How does a nanobody grip a surface that mixes oily side chains with polar and charged ones? Burying the first kind is usually favorable, but the others need new partners to replace the water they give up. That is the problem posed by this site on a phage tail assembly chaperone-like domain-containing protein from Chromobacterium. Every structure and binding outcome described here is a computational prediction, and none has been measured.

Target sequence: MPFYQDKSGAIHFLSDSDIDNGGEKYLPSNCTKITDAQAAAIQNPQPTSSQLAEKARLQRDNFLVATQWLVQRHRDQIEIGAATTLSADQFKELQTYRQALRDVPAQNGFPASITWPAVPACAQEVE

Starting nanobody: QVQLVESGGGLVQAGDSLTLSCAASGRTYSILVMGWFRQHPGKEREFVASILALGDNTYYADSVKGRFTISRDDVKNMVYLQMNSLKPEDTAVYYCAASPRLGRYSFRELSGYWGQGTQVTVSS

Computed backbone of the complex, before any changes:
Amino acid sequence: MPFYQDKSGAIHFLSDSDIDNGGEKYLPSNCTKITDAQAAAIQNPQPTSSQLAEKARLQRDNFLVATQWLVQRHRDQIEIGAATTLSADQFKELQTYRQALRDVPAQNGFPASITWPAVPACAQEVE
Amino acid sequence: QVQLVESGGGLVQAGDSLTLSCAASGRTYSILVMGWFRQHPGKEREFVASILALGDNTYYADSVKGRFTISRDDVKNMVYLQMNSLKPEDTAVYYCAASPRLGRYSFRELSGYWGQGTQVTVSS
């Protein structure tokens, strides 16, 4: 089932039935036959740098939101003098992770190349 | 809304390798964890492997550790399960799952997205 690209870049499709009935002669002049993969790439281009950055910031923010309750619980527990569920070292690890998330847009190569910080074990609790 | 589509299942012989693929579409930025479950005939679904959407954290059931590898392609929104040294006991329907929450128990049916499943059959 071939696709064709004309000189303006527009994509034309001929079904097997269209080809059997000589439909190729009705294509614009100077069409080039292209693969299904090539047609898909033209119709669905790779994301722009701006789109990649937007997606990355949304994903980063979702991980910040997902871990916010752990920070609030630790601070609330300290404020009332209760035993903390996270150790001081675990809380430092959590806040270090969250800061690394905030710093992602400052990485060299952002947004095309991103090194996401590893999620600490203490952040993988169920609410 | 997130949609998940599995592919790559089939019939193989014991000792063979097979790669399952899961394509995610829709609001994929909301996914925090993706993974695989499997269901043996007459049994409940059981966890196989999971991967966080960001970072390189992975988790495996003991029964597959060292034989299966989960990975992802963030550009294509794909998650893969490479299954090596397959055994007849691995015969099951394999489901891709995704969760908007952290934690390895986040694949509960009320809180996640599931694909339709792909059959893997390992003959002796």

Residues are numbered sequentially along each chain, without an antibody numbering scheme. At the start, the binder's Leu32, Leu54 and Leu102, from CDR1, CDR2 and CDR3 respectively, gather around target Phe63, while framework residues Asp74 and Asn77 hydrogen-bond to target Lys55. Each mutant is made from and compared with the template, meaning the best design so far.

Q: Gly103 in the binder's CDR3 only grazes target Gln124. What does Gly103Arg do?

A: It brings a predicted gain and becomes the template. Arg103 forms salt bridges with target Glu125 and Glu127. Its neighbors also engage: Arg101 pairs with target Glu125, Leu102 makes a backbone-to-backbone hydrogen bond with that residue, and Arg104 hydrogen-bonds to target Gln124. The added positive charge probably helps hold the target's acidic tail along CDR3.

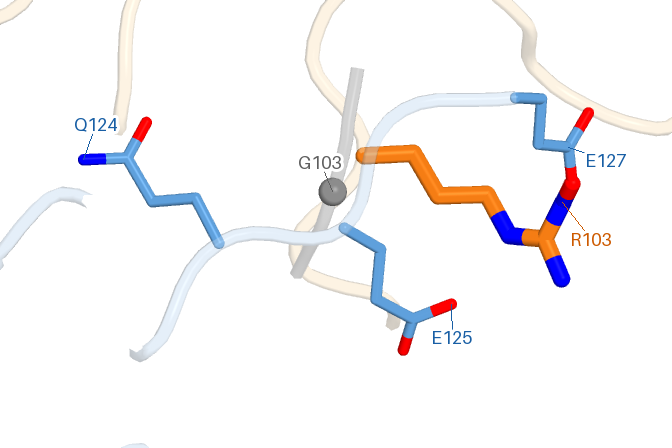
Gly103Arg, with the old residue in gray, the new side chain in orange and target Gln124, Glu125 and Glu127 in blue. These views use one predicted model apiece and draw its polar contacts as dashes; the discussion ignores those that don't recur across predictions.

Q: Tyr29 in CDR1 rests against target Leu58, and Arg104 in CDR3 hydrogen-bonds to target Gln124. How do Tyr29Ala and Arg104Asn fare together?

A: The result is a predicted loss, so the template stays. Ala29 keeps a backbone hydrogen bond to target Asn62 but gives up Leu58, and Asn104 finds no lasting partner. Binder Arg101 and Leu102 lose their bonds to target Glu125. Either shortened side chain could be responsible.

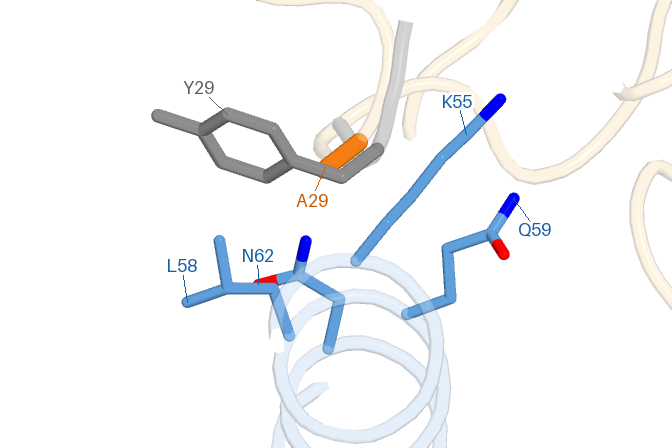
Tyr29Ala beside target Lys55, Leu58, Gln59 and Asn62.

Q: Tyr59 in CDR2 and Arg104 in CDR3 both hydrogen-bond to target Gln124. What follows from Tyr59Gln with Arg104His?

A: A predicted loss follows, and neither replacement is kept. His104 still lies against target Gln124, without the hydrogen bond, and the binder's new Gln59 makes no persistent contact. Binder Asn57 picks up a hydrogen bond to the backbone of target Val119, but Arg101, Leu102 and Arg103 in CDR3 lose their bonds to target Glu125. Holding Gln124 may help position the glutamate next to it.

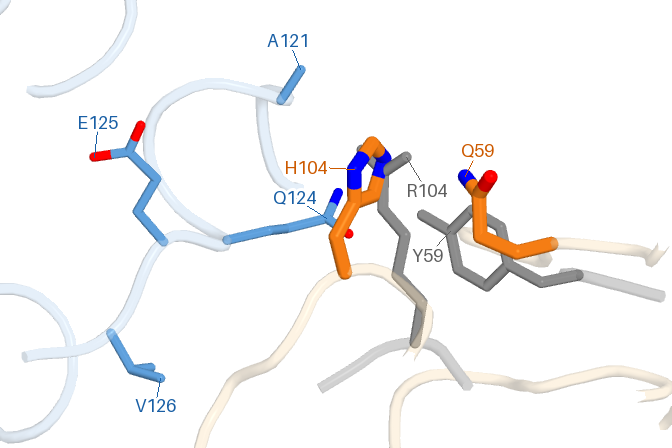
Arg104His and Tyr59Gln with target Ala121, Gln124, Glu125 and Val126.

Q: Ser106 in CDR3 hydrogen-bonds to target Glu127. What is the effect of Ser106Asn?

A: The mutant is set aside with a predicted loss. Asn106 merely brushes target Glu127, and binder Arg104 loses its hydrogen bond to target Gln124. Asparagine can also donate hydrogen bonds, but its geometry apparently does not reproduce the one serine makes in this template.

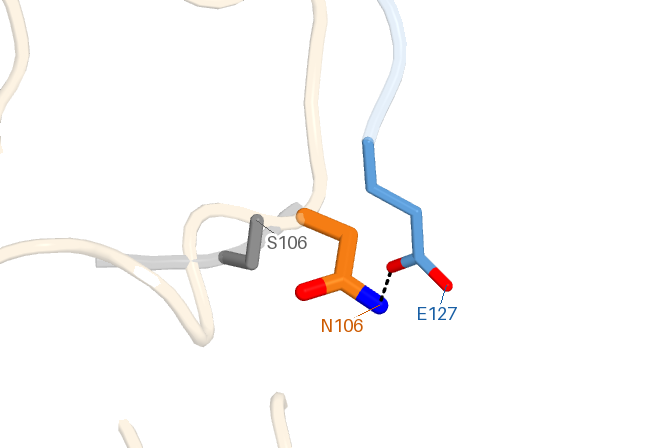
Ser106Asn near target Glu127, with the old binder laid onto the new pose.

Q: Asn57 in CDR2 is just within reach of target Ala118, Val119 and Gln124. What happens with Asn57Gln?

A: The predicted gain is large, and this mutant becomes the template. Gln57 settles against target Ala118 and Val119 and hydrogen-bonds to the Val119 backbone, although binder Arg103 no longer lies against target Glu127. The extra methylene likely lets the same amide group reach the backbone comfortably while covering nonpolar surface.

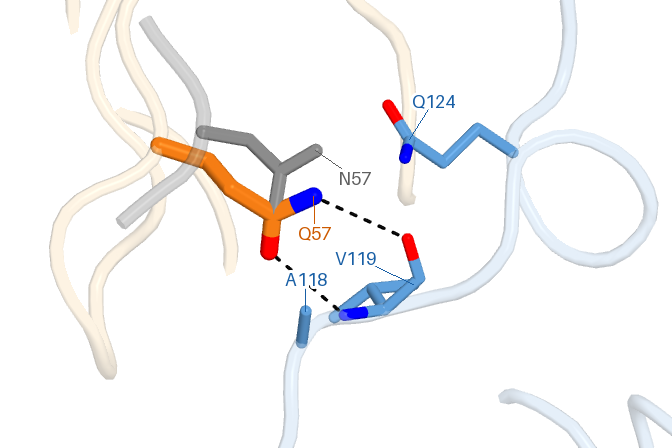
Asn57Gln with target Ala118, Val119 and Gln124.

Q: Binder Tyr29 has a backbone hydrogen bond to target Asn62, and binder Ser106 now rests against target Glu127. What about Tyr29Lys with Ser106Asp?

A: This pair gives a predicted loss and is dropped. Lys29 preserves the backbone bond, but Asp106 has no stable contact, and the bonds from binder Arg101, Leu102 and Arg103 to target Glu125 disappear. Repulsion between aspartate and the acidic tail is plausible, though the effect of Lys29 cannot be separated out.

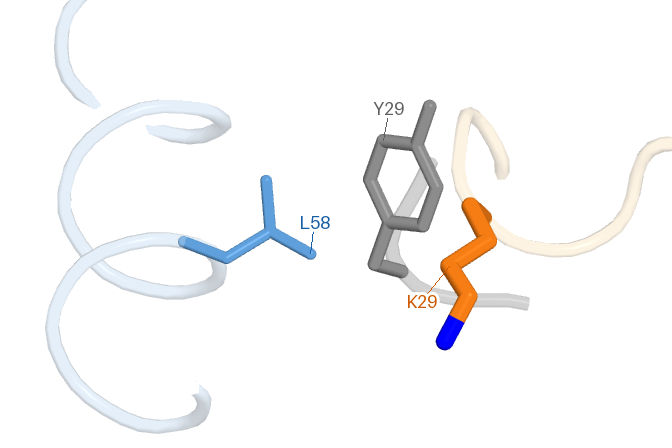
Tyr29Lys beside target Leu58.

Q: Leu102 in CDR3 leans on target Phe63 while its backbone bonds to that of target Glu125. How does Leu102Ser fare?

A: It causes a large predicted loss, leaving the template in place. The mutant cannot be placed reliably on the target, so its contacts are unknown. A small polar serine presumably cannot supply the hydrophobic cover that leucine gives the aromatic ring.

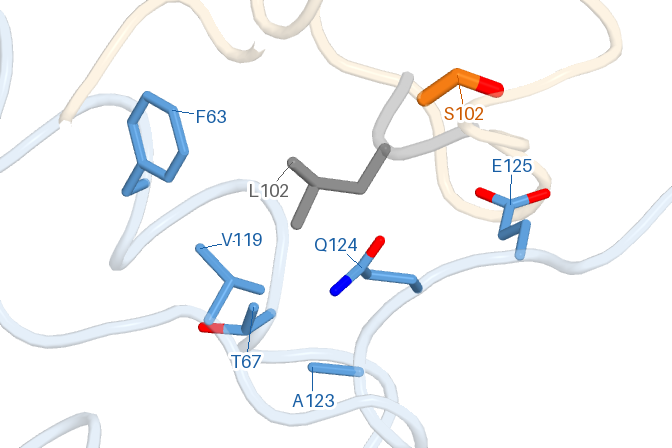
Leu102Ser laid onto the earlier design's pose, with target residues including Phe63, Val119 and Glu125.

Q: Leu54 in CDR2 sits among target Gln59, Phe63 and Trp116, and binder Arg103 pairs with target Glu125. What do Leu54Phe and Arg103Pro do?

A: Together they produce a large predicted loss and are discarded. No dependable binding arrangement emerges. Phenylalanine may crowd its neighbors, while proline removes a positive charge and constrains the loop backbone. Either or both could explain the result.

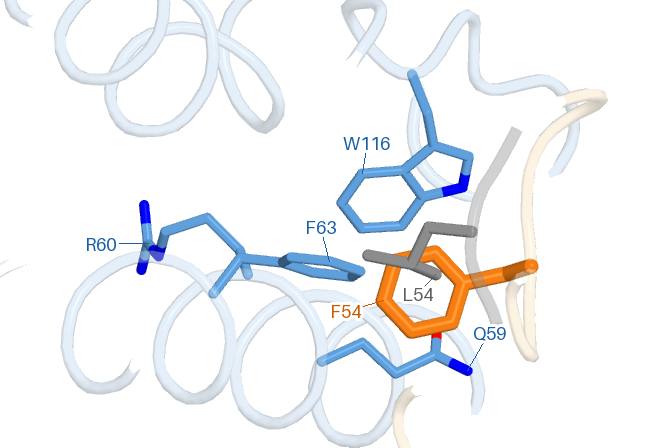
Leu54Phe with target Gln59, Arg60, Phe63 and Trp116.

Q: Binder Leu102 contacts target Phe63 and Glu125, and binder Arg104 holds target Gln124. What comes of Leu102Phe with Arg104Asn?

A: The template stays, because the pair brings a predicted loss. Phe102 still meets target Phe63 but lacks the backbone bond to Glu125, and Asn104 disengages. Binder Arg101 and Arg103 lose their salt bridges to that glutamate, and binder Ala53 leaves target Phe63. Arg104Asn has now appeared in two losing mutants, which casts suspicion on it without isolating it.

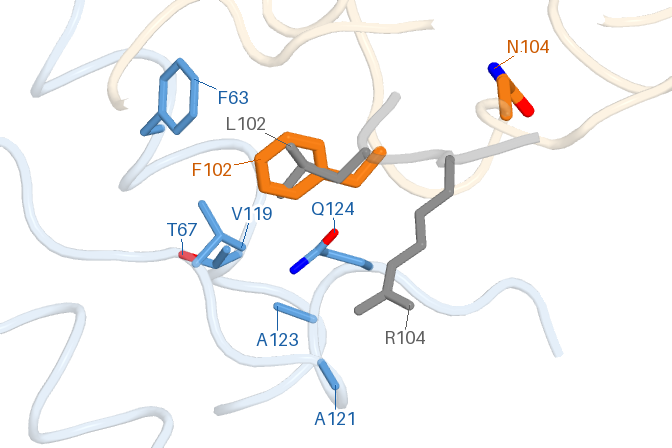
Leu102Phe and Arg104Asn with target residues including Phe63, Thr67 and Gln124.

Q: In CDR2, Ala53 lies against target Phe63 and Gly55 skims target Trp116. What is the effect of Ala53Glu with Gly55Ser?

A: A predicted gain carries both into the template. Glu53 keeps the contact with target Phe63, perhaps through its methylene groups, and Ser55 lightly brushes the target from Trp116 to Val119. In the binder's framework, Asp74 gains a salt bridge with target Lys55. The local contacts do not clearly explain the gain, and neither replacement can be credited alone.

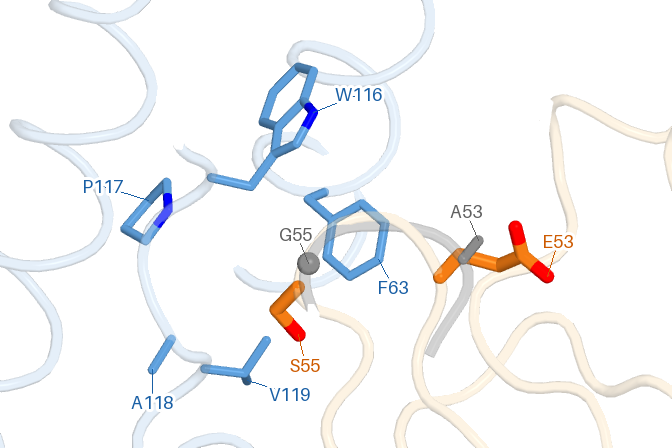
Gly55Ser and Ala53Glu with target Phe63, Trp116, Pro117, Ala118 and Val119.

Q: Binder Glu53 touches target Phe63, and binder Gln57 engages target Ala118 and Val119. What if Glu53Ala and Gln57Asn restore the original residues?

A: The predicted loss is large, so Glu53 and Gln57 remain. Ala53 still touches target Phe63, but Asn57 only grazes Val119 and Gln124 and lacks the backbone hydrogen bond. The salt bridge from binder Asp74 to target Lys55 also goes, and new CDR3 contacts with target Glu127 do not compensate. This fits the earlier evidence for glutamine's reach, although position 53 may contribute.

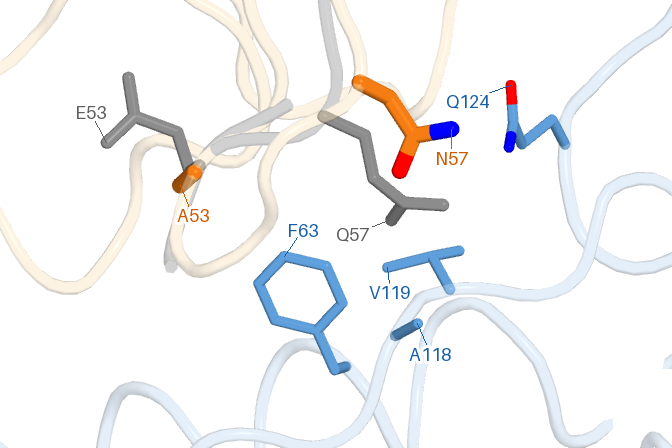
Gln57Asn and Glu53Ala with target Phe63, Ala118, Val119 and Gln124.

Q: In the present template, binder Ser106 has no lasting contact with the target. What does Ser106Asn do here?

A: Predicted binding is essentially unchanged, and the template keeps serine. Asn106 makes only glancing contact with target Glu127. The same replacement earlier removed a hydrogen bond, so it probably costs little here because there is no such bond to lose.

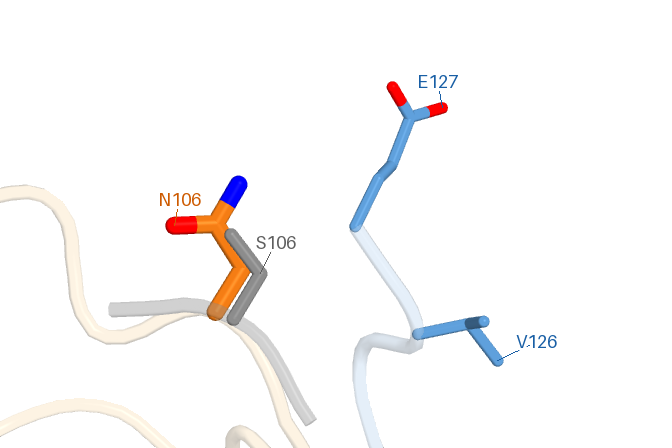
Ser106Asn near target Val126 and Glu127.

Q: In CDR1, Ser30 brushes target Asn62, and Leu32 rests on target Asn62 and Phe63. How do Ser30Thr and Leu32Asn fare?

A: They incur a large predicted loss and are not kept. Thr30 stays peripheral, while Asn32 hydrogen-bonds to target Asn62 and still touches Phe63. Binder Leu52 also gains contact with target Gln124. These contacts alone do not explain the loss, but an amide may be a poor substitute for leucine beside the ring, since burying it means stripping away water.

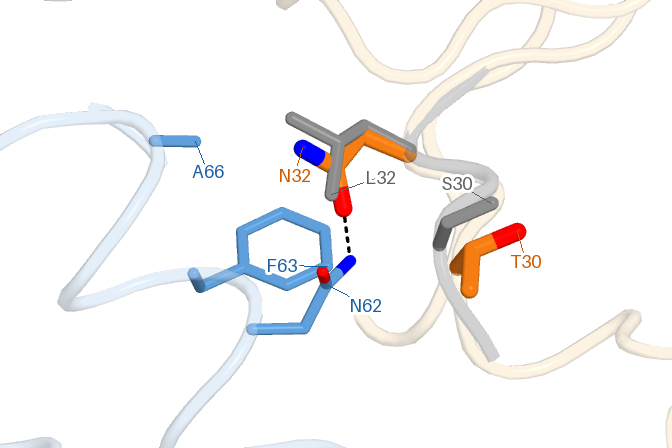
Leu32Asn and Ser30Thr with target Asn62, Phe63 and Ala66.

Q: Leu52 in CDR2 contacts target Val119, while Leu110 in CDR3 has no regular partner on the target. What happens with Leu52Ile and Leu110Ser?

A: The pair yields a predicted gain and enters the template. Ile52 keeps target Val119 and also reaches Phe63 and Gln124, whereas Ser110 remains unengaged. Isoleucine branches closer to the backbone and may fit this space better, though an indirect effect of Ser110 cannot be excluded.

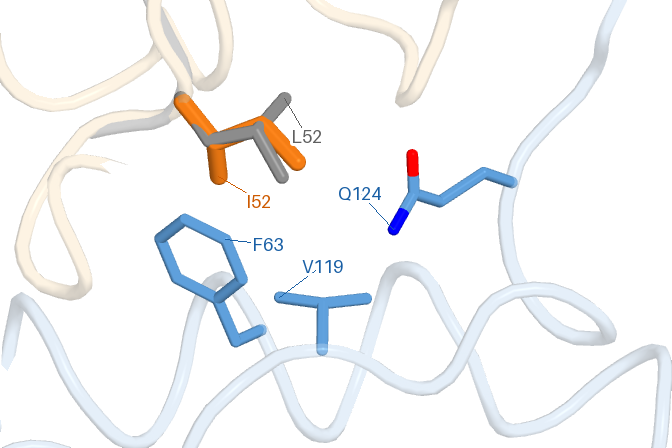
Leu52Ile with target Phe63, Val119 and Gln124.

Q: Binder Arg104 lies along target Gln124, hydrogen-bonds to it, and shares a backbone hydrogen bond with target Glu125. What does Arg104Asp do?

A: It leads to a large predicted loss, and arginine stays. Asp104 has no enduring contact, binder Arg101 and Leu102 lose their bonds to target Glu125, and binder Leu32 leaves target Asn62. Asparagine, histidine and aspartate all fail to keep the Gln124 hydrogen bond, suggesting that arginine's long reach matters. Aspartate probably adds repulsion from the acidic tail.

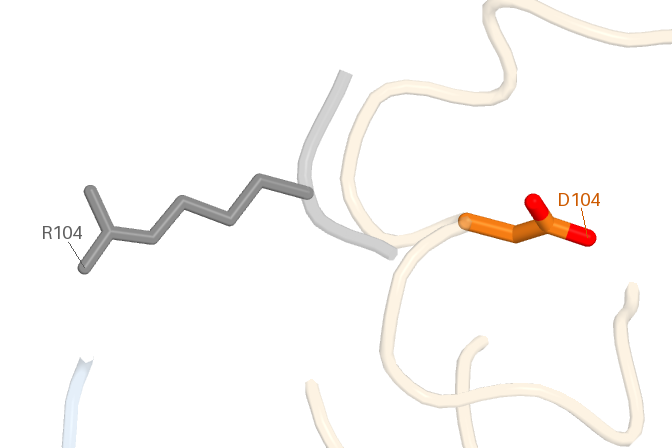
Arg104Asp, with the old binder laid onto the new pose and no target residue close enough to be drawn.

The best design overall carries Leu52Ile, Ala53Glu, Gly55Ser, Asn57Gln, Gly103Arg and Leu110Ser. It shows a large predicted gain over the starting nanobody, and its interface is modelled with confidence.

Final sequence: QVQLVESGGGLVQAGDSLTLSCAASGRTYSILVMGWFRQHPGKEREFVASIIELSDQTYYADSVKGRFTISRDDVKNMVYLQMNSLKPEDTAVYYCAASPRLRRYSFRESSGYWGQGTQVTVSS

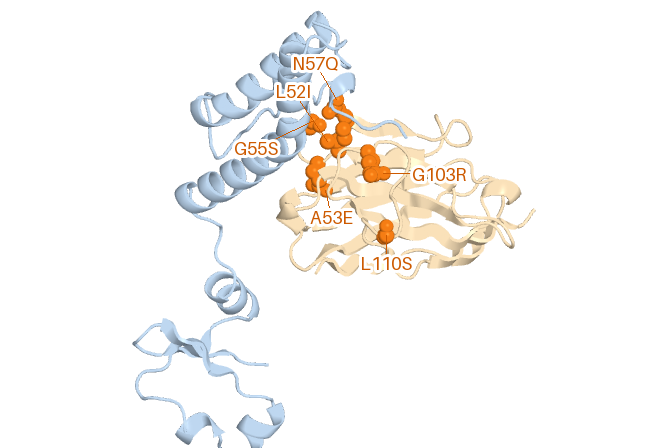
The final complex, with the target in pale blue, the binder in pale orange and side chains that differ from the start as orange spheres.

The predictions favor a binder that surrounds target Phe63 with aliphatic side chains: leucine at 32, 54 and 102, and isoleucine at 52. Beside this cluster, they favor glutamine at 57, long enough to lie against target Val119 while bonding to its backbone. Binder Glu53 and Ser55 are supported only as a pair, as are Ile52 and Ser110.

For the target's acidic tail, the predictions favor a positive CDR3, with binder Arg101 and Arg103 pairing with target Glu125, and binder Arg104 joining Tyr59 of CDR2 at target Gln124. They most clearly disfavor serine at binder position 102 and aspartate at 104. Mutants with paired replacements also caution against a polar residue at 32, aromatic bulk at 54 or 102, proline at 103, an acid at 106, and giving up the tyrosines at 29 and 59.